Side-chain choices for a minibinder against a saccharopine dehydrogenase related protein

How can a small protein grip a surface where acidic side chains, lysines and exposed nonpolar groups lie close together? Each charge needs a suitable partner or access to water, while the nonpolar groups benefit from cover. This is the problem posed by a largely helical site on the saccharopine dehydrogenase related protein of Fructilactobacillus fructivorans. Every structure and binding effect described here is a prediction, and none has been measured.

Target sequence: MKNILLLGKTQAEQMVFNYFNSKNEFKVHEITTGDFTQEQTYRGHLKDVDVIVSFLGPLDVDLDMEALFSVIYSGRLNPTRIIFLSAAGIDKEVDGELDYPGVDDVSEFLKQQQYAIKVIDESEIPYTIFRLVNVVNTKHNDGHTIEEGQPVPVGNVSHETIAHFVIDAIVNGSFKNQSQALIEERSERKE

Starting binder, 64 residues: RRFFFFDRDYALRVFVRYFKKNPEKFYAFFGVDSEELTDEEIYEILNDYWDENGGFDELFEALR

In silico complex, binder last:
Amino acid sequence: MKNILLLGKTQAEQMVFNYFNSKNEFKVHEITTGDFTQEQTYRGHLKDVDVIVSFLGPLDVDLDMEALFSVIYSGRLNPTRIIFLSAAGIDKEVDGELDYPGVDDVSEFLKQQQYAIKVIDESEIPYTIFRLVNVVNTKHNDGHTIEEGQPVPVGNVSHETIAHFVIDAIVNGSFKNQSQALIEERSERKE
Amino acid sequence: RRFFFFDRDYALRVFVRYFKKNPEKFYAFFGVDSEELTDEEIYEILNDYWDENGGFDELFEALR
């Protein structure tokens, strides 16, 4: 039985939760409230967890990961995967400007994201980073991934597509130790 | 160690935010209540620590 912990509350998080909660081979739980910058928020929730998925943000993810990993280290815990939803633009890879809702200082926001990713990378726990373009409520086209080191166009990704790739990473073990941008196909191209 | 991989000012600002939310750890390590200090005062204490120790590696180990 694979134990999954989901952090935060987004539409994509709820879709992932509902998918795994319907399956007997998985145990899924979530932390959707509280102060994620505090170690106390995670205490008692990480025992026997195999996969952690962070939907946290937009801001303070640097402190969120510091707190989470402090509890992981002090508890000598060994999750087999950390999946972190981040933002496209963290590697200056976006050709254009994306929208970052709730963000006044984009430079600071991107630094917080980069710091969080470095915390994860230094843990030596297998990871998956999904770099999100503009998040939208309704899927219009099929999604795909763009590898680290490749340019990313301005575009959209739905919560449904985000959930799809998170589920694939958990069920099939896809994207191990990778950073992938998630984006839906442009309208002139069929899914 | 991860704080070595970012510009120094950013790393110091992360720890200012961290210690404002964790005053008991600031007191344990520096002997001063961070809740009674401004962000700038905390920054300067951390900046002086960085100058004396070449970074935050010892601080990070002490916080574990």

In the starting model, the binder's first helix lays Y10 and V14 against target Y115 and brings R13, R17, K21 and K25 to acidic target residues. F6 touches the target from the binder's N-terminal loop. Each step makes a swap in the parent sequence, meaning the best design so far, and is compared with it.

1. Q: What does R17Y, in the binder's first helix, do? A: It scores far below the parent sequence. R17 forms salt bridges with target D60 and D62 and rests on target L63, whereas the tyrosine variant cannot be placed reliably on the target. A neutral ring is probably a poor substitute for a positive charge beside these carboxylates.

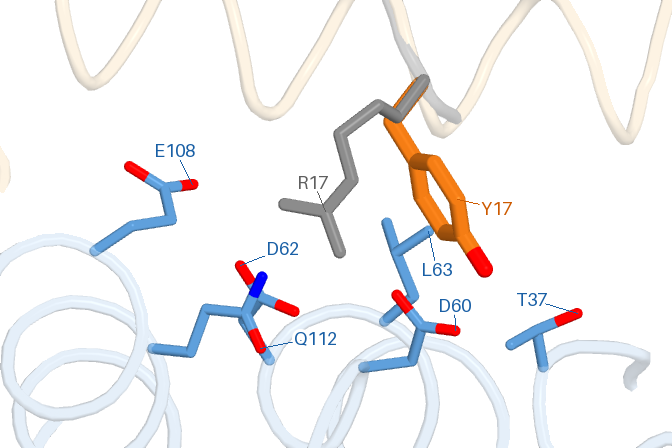
R17Y laid onto the earlier pose, with the old side chain gray, the new one orange, and target T37, D60, D62, L63, E108 and Q112 blue. These views use one predicted model apiece and draw its polar contacts as dashes; the text counts only contacts that most of the models share.

2. Q: How does R1K, at the binder's N-terminus, fare? A: It ranks higher and joins the parent sequence. Arginine only grazes target E122, while lysine settles against it. The charge is unchanged, so the slimmer side chain may simply fit better in this pose.

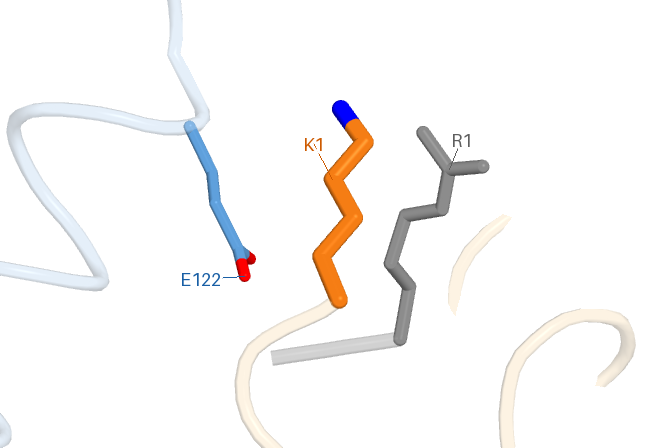
R1K beside target E122.

3. Q: What follows from L63F in the binder's fourth helix? A: The modelled interface deteriorates. The binder's leucine brushes target Y73, and phenylalanine makes similarly faint contact with target S70. Such marginal contacts do not explain the decline. Leucine stays.

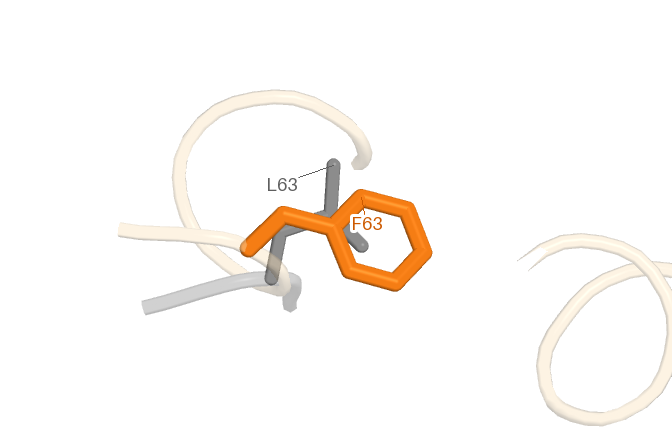
Binder L63F, with the old binder laid onto the new pose and no target residue near enough to draw.

4. Q: What happens when F5Y adds a hydroxyl to the binder's N-terminal loop? A: The swap is predicted to diminish binding. F5 lies against target K118, but tyrosine finds no lasting partner, and binder R2 loses touch with target E122. The more polar ring may be less suited to lying along lysine's hydrocarbon stem.

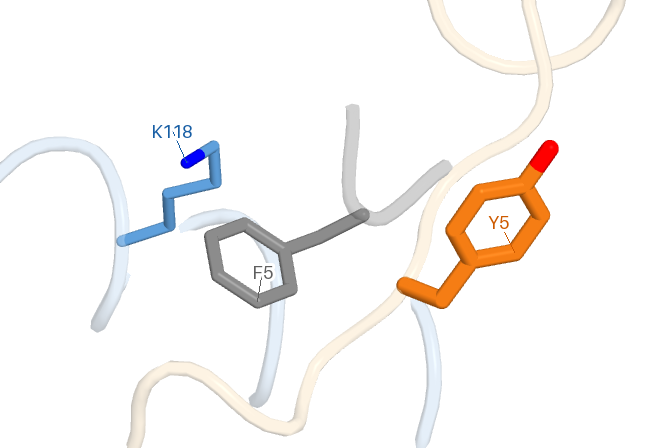
F5Y beside target K118.

5. Q: How does Y18W, in the first helix, compare? A: It ranks lower. In the parent sequence, Y18 hydrogen-bonds to target E39 and leans on target E66 and A67; tryptophan meets target L63 instead. Binder F4 and Y10 gain contacts, while R2, F5 and R64 lose some. The larger ring, lacking the hydroxyl, seems unable to reproduce tyrosine's fit.

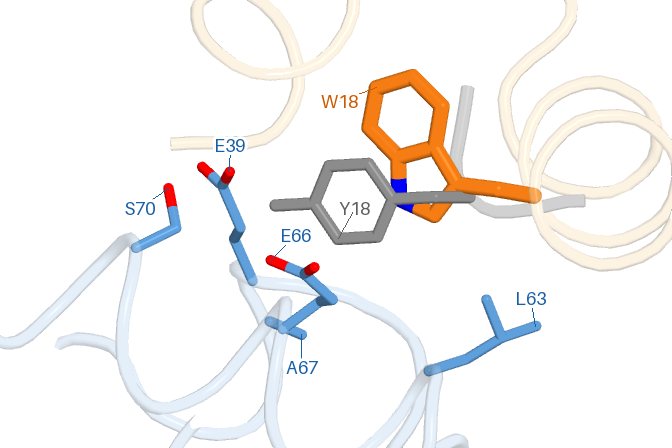
Y18W among target E39, L63, E66, A67 and S70.

6. Q: What about R17V, which puts a small branched residue in the first helix? A: It scores far below the parent sequence, and no dependable bound arrangement emerges. Valine has neither the reach nor the charge to pair with target D60 and D62. Since tyrosine fares similarly, losing those salt bridges is the likely common cause.

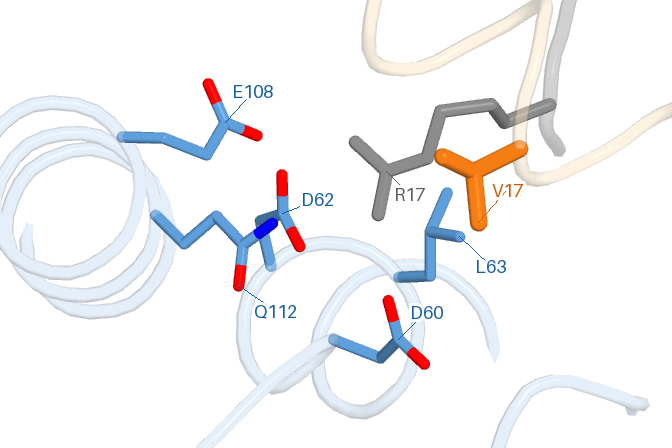
R17V with target D60, D62, L63, E108 and Q112.

7. Q: Where does K21H, farther along that helix, rank? A: Below the parent sequence. Histidine keeps the backbone hydrogen bond with target Q38 but gives up lysine's salt bridge to target D35 and its contact with T37. Binder R2 also leaves target E122. Either these losses or an awkward fit of the ring could be responsible.

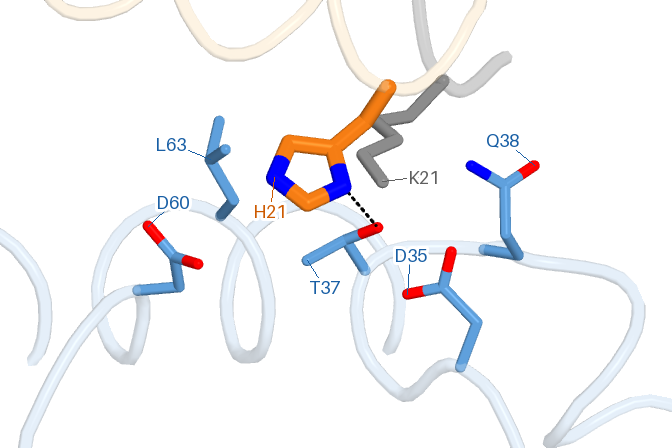
K21H with target D35, T37, Q38, D60 and L63.

8. Q: What does F6E do by placing an acid in the N-terminal loop? A: The modelled interface improves, and the swap is carried forward. Phenylalanine's packing against target Q114 and Y115 gives way to a salt bridge with target K118, and the binder repositions. Binder R2 leaves target E122 to pair with E39 and touch S70, while binder F3 gains a backbone hydrogen bond with target E66. Binder F5 parts from target K118, and binder V14 from target Y115. The benefit may come from the whole rearrangement as much as from the new charge pair.

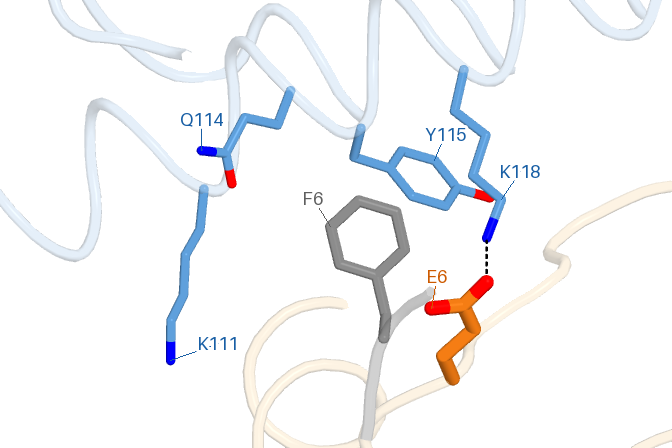
F6E with target K111, Q114, Y115 and K118.

9. Q: How does binder L63F behave in this new parent sequence? A: The ranking is essentially unchanged, and the swap is not kept. Neither leucine nor phenylalanine holds a persistent target contact, which suggests that this fourth-helix position now lies outside the interface.

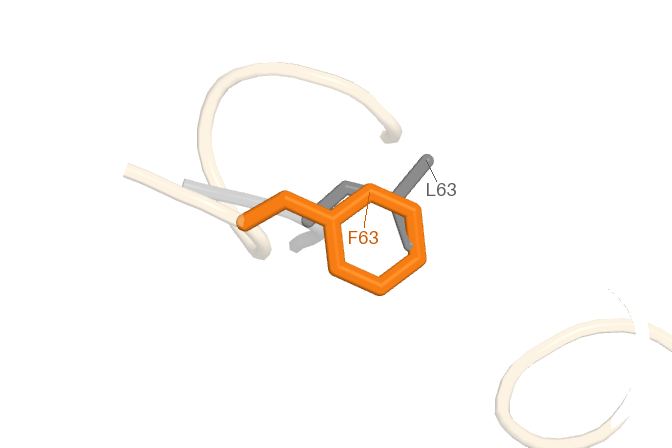
Binder L63F, with no target residue close enough to show.

10. Q: What comes of removing a loop side chain with F5G? A: The variant ranks lower. F5 now rests on target Y115, a contact glycine cannot keep. The binder moves: its R2 abandons target E39 and S70 for Y115, V119 and E122, and its F3 loses the backbone bond with target E66. Lost packing and a more flexible backbone could both unsettle the loop.

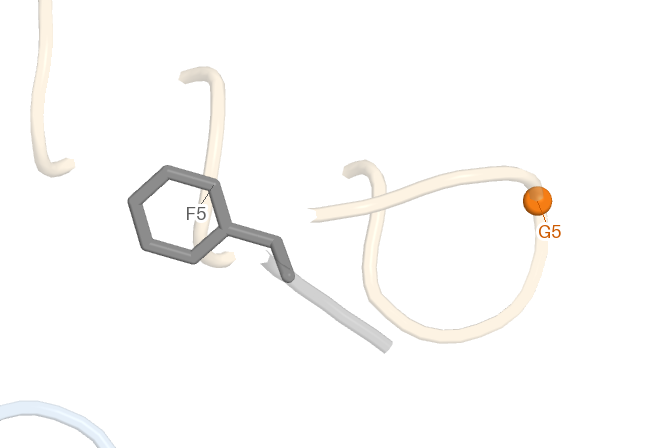
F5G, with the old binder laid onto the new pose and no target residue within drawing range.

11. Q: What if K1R restores the original first residue? A: It scores about level with the parent sequence, so lysine stays. K1 has no stable partner in this pose, arginine merely skims target Y73, and binder R13 loses its packing against target E108. Lysine's advantage in step 2 apparently depends on the earlier pose.

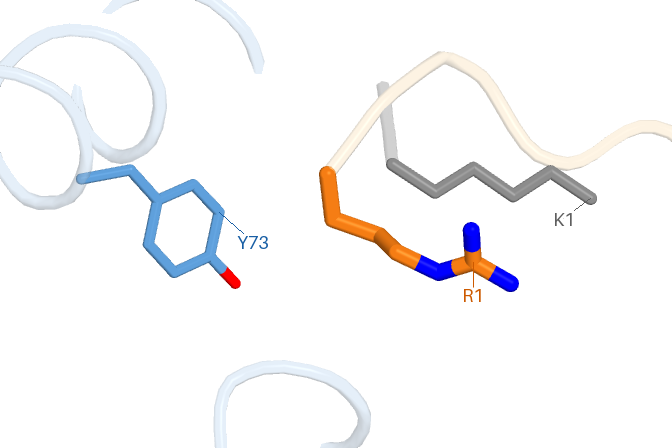
K1R beside target Y73.

12. Q: How does F4Q, an aromatic-to-amide swap in the loop, turn out? A: It is predicted to boost binding and enters the parent sequence. F4 lies against target K118, V119 and E122 and has a backbone hydrogen bond with Y115. Glutamine sheds that packing, keeps the bond and adds another backbone hydrogen bond with target K118, although binder E6 loses its salt bridge there. Hydrogen bonding may suit this charged edge better than a bulky ring does.

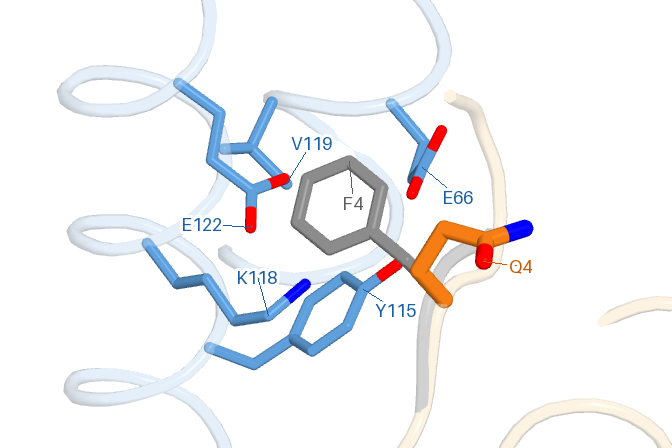
F4Q with target E66, Y115, K118, V119 and E122.

13. Q: What happens when E6F returns phenylalanine to the loop? A: The modelled interface deteriorates sharply. E6 has no regular target contact by now, whereas phenylalanine reaches target Q114, Y115 and K118. Yet the binder shifts, its R2 loses target E39 and S70, and its Q4 loses the backbone bond with target Y115, though Y10 picks up target E108. Glutamate's value plausibly lies in avoiding a ring that draws the loop into a less favorable arrangement.

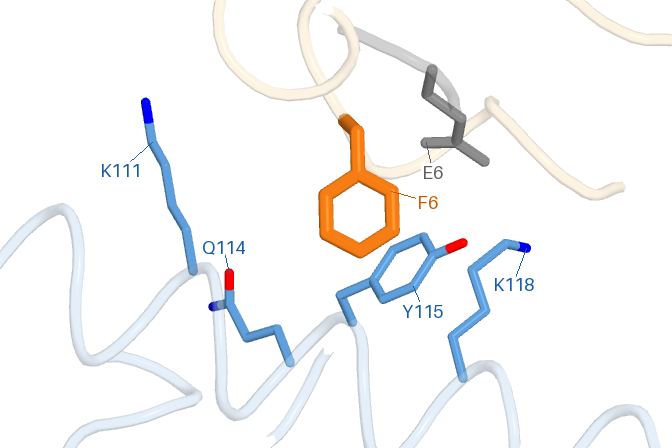
E6F with target K111, Q114, Y115 and K118.

14. Q: What is the effect of K1F at the N-terminus? A: It scores below the parent sequence. Unlike the unengaged lysine, phenylalanine nestles against target L63 and E66 and makes a backbone hydrogen bond with E66. However, binder R2 trades its salt bridges to target E39 and E66, and its contact with S70, for packing on Y73. That loss probably outweighs the gains, which include binder F3 meeting target V119 and E122.

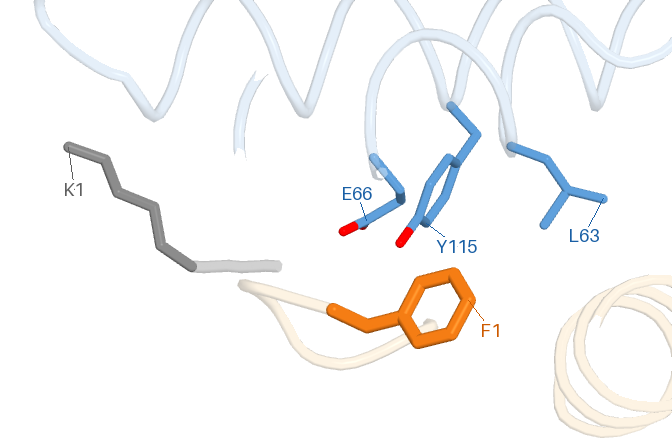
K1F with target L63, E66 and Y115, the old binder laid onto the new pose.

15. Q: How does the loop respond to the charge reversal R2E? A: The variant ranks far lower. R2 pairs with target E39 and E66 and touches S70, while glutamate holds on to nothing, presumably repelled by those acids. The binder changes position, and its F3 loses backbone bonds with target E66 and Y115. New contacts from binder Y10 and V14 evidently do not compensate.

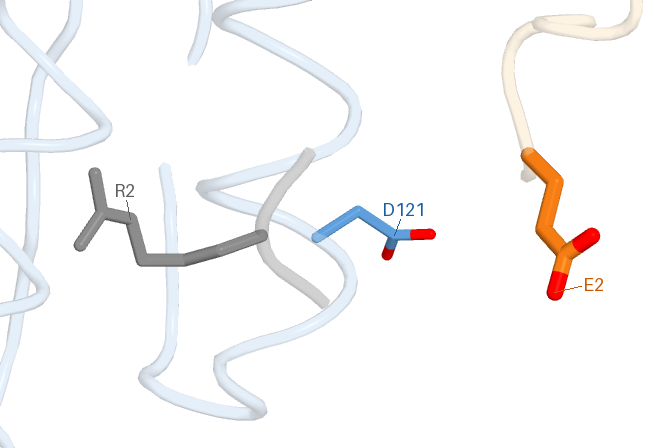
R2E with target D121, the old binder laid onto the new pose.

16. Q: What results from K21G in the first helix? A: Predicted binding hardly changes, and lysine is retained. Here K21 touches target T37 and L63 and forms a salt bridge with D60, while glycine offers only a backbone hydrogen bond with target Q38. Lysine's contacts therefore look dispensable, and the decline in step 7 may reflect histidine's shape or the different parent sequence.

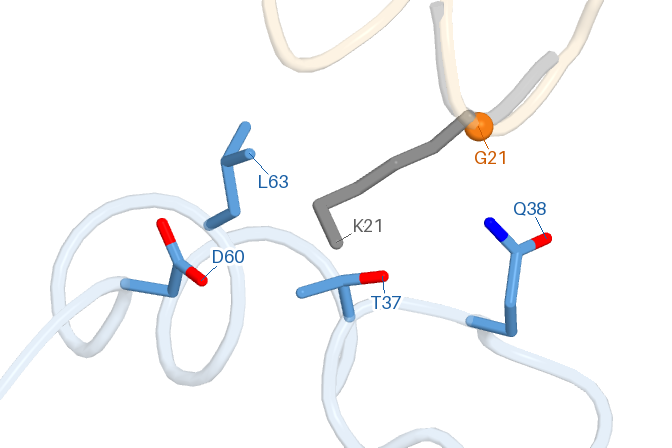
K21G with target T37, Q38, D60 and L63.

The best design overall is the one from step 12, carrying R1K+F4Q+F6E. It ranks far above the starting binder, and its interface is predicted with confidence.

Final sequence: KRFQFEDRDYALRVFVRYFKKNPEKFYAFFGVDSEELTDEEIYEILNDYWDENGGFDELFEALR

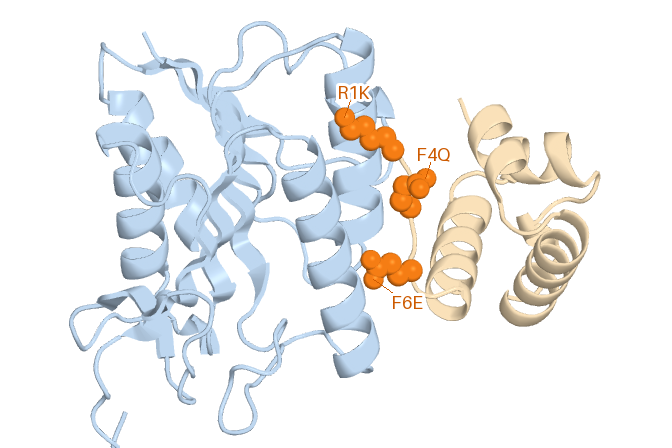
The final complex, with the target pale blue, the binder pale orange and the side chains of R1K+F4Q+F6E as orange spheres.

What does this target want from a binder? The predictions most clearly favor long, positive side chains facing its acidic patches: binder R17 at target D60 and D62, and binder R2 at target E39 and E66. Around these, the final model places binder F5 and Y10 against target Y115, and binder F3, V14 and Y18 against target L63. Phenylalanine is preferred to tyrosine or glycine at position 5, and tyrosine to tryptophan at 18. The roles of F3, Y10 and V14, like the salt bridge from binder R13 to target E108, rest on modelled contacts alone.

At binder positions 4 and 6, the predictions favor polar residues, glutamine and glutamate, in a loop that makes backbone hydrogen bonds with target E66, Y115 and K118. In the later designs, binder position 1 accepts lysine or arginine, 21 lysine or glycine, and 63 leucine or phenylalanine. The models argue against neutral replacements at 17, an acid at 2, histidine at 21, and phenylalanine at 1 or 6, where added packing comes with R2 being drawn away from its acidic partners.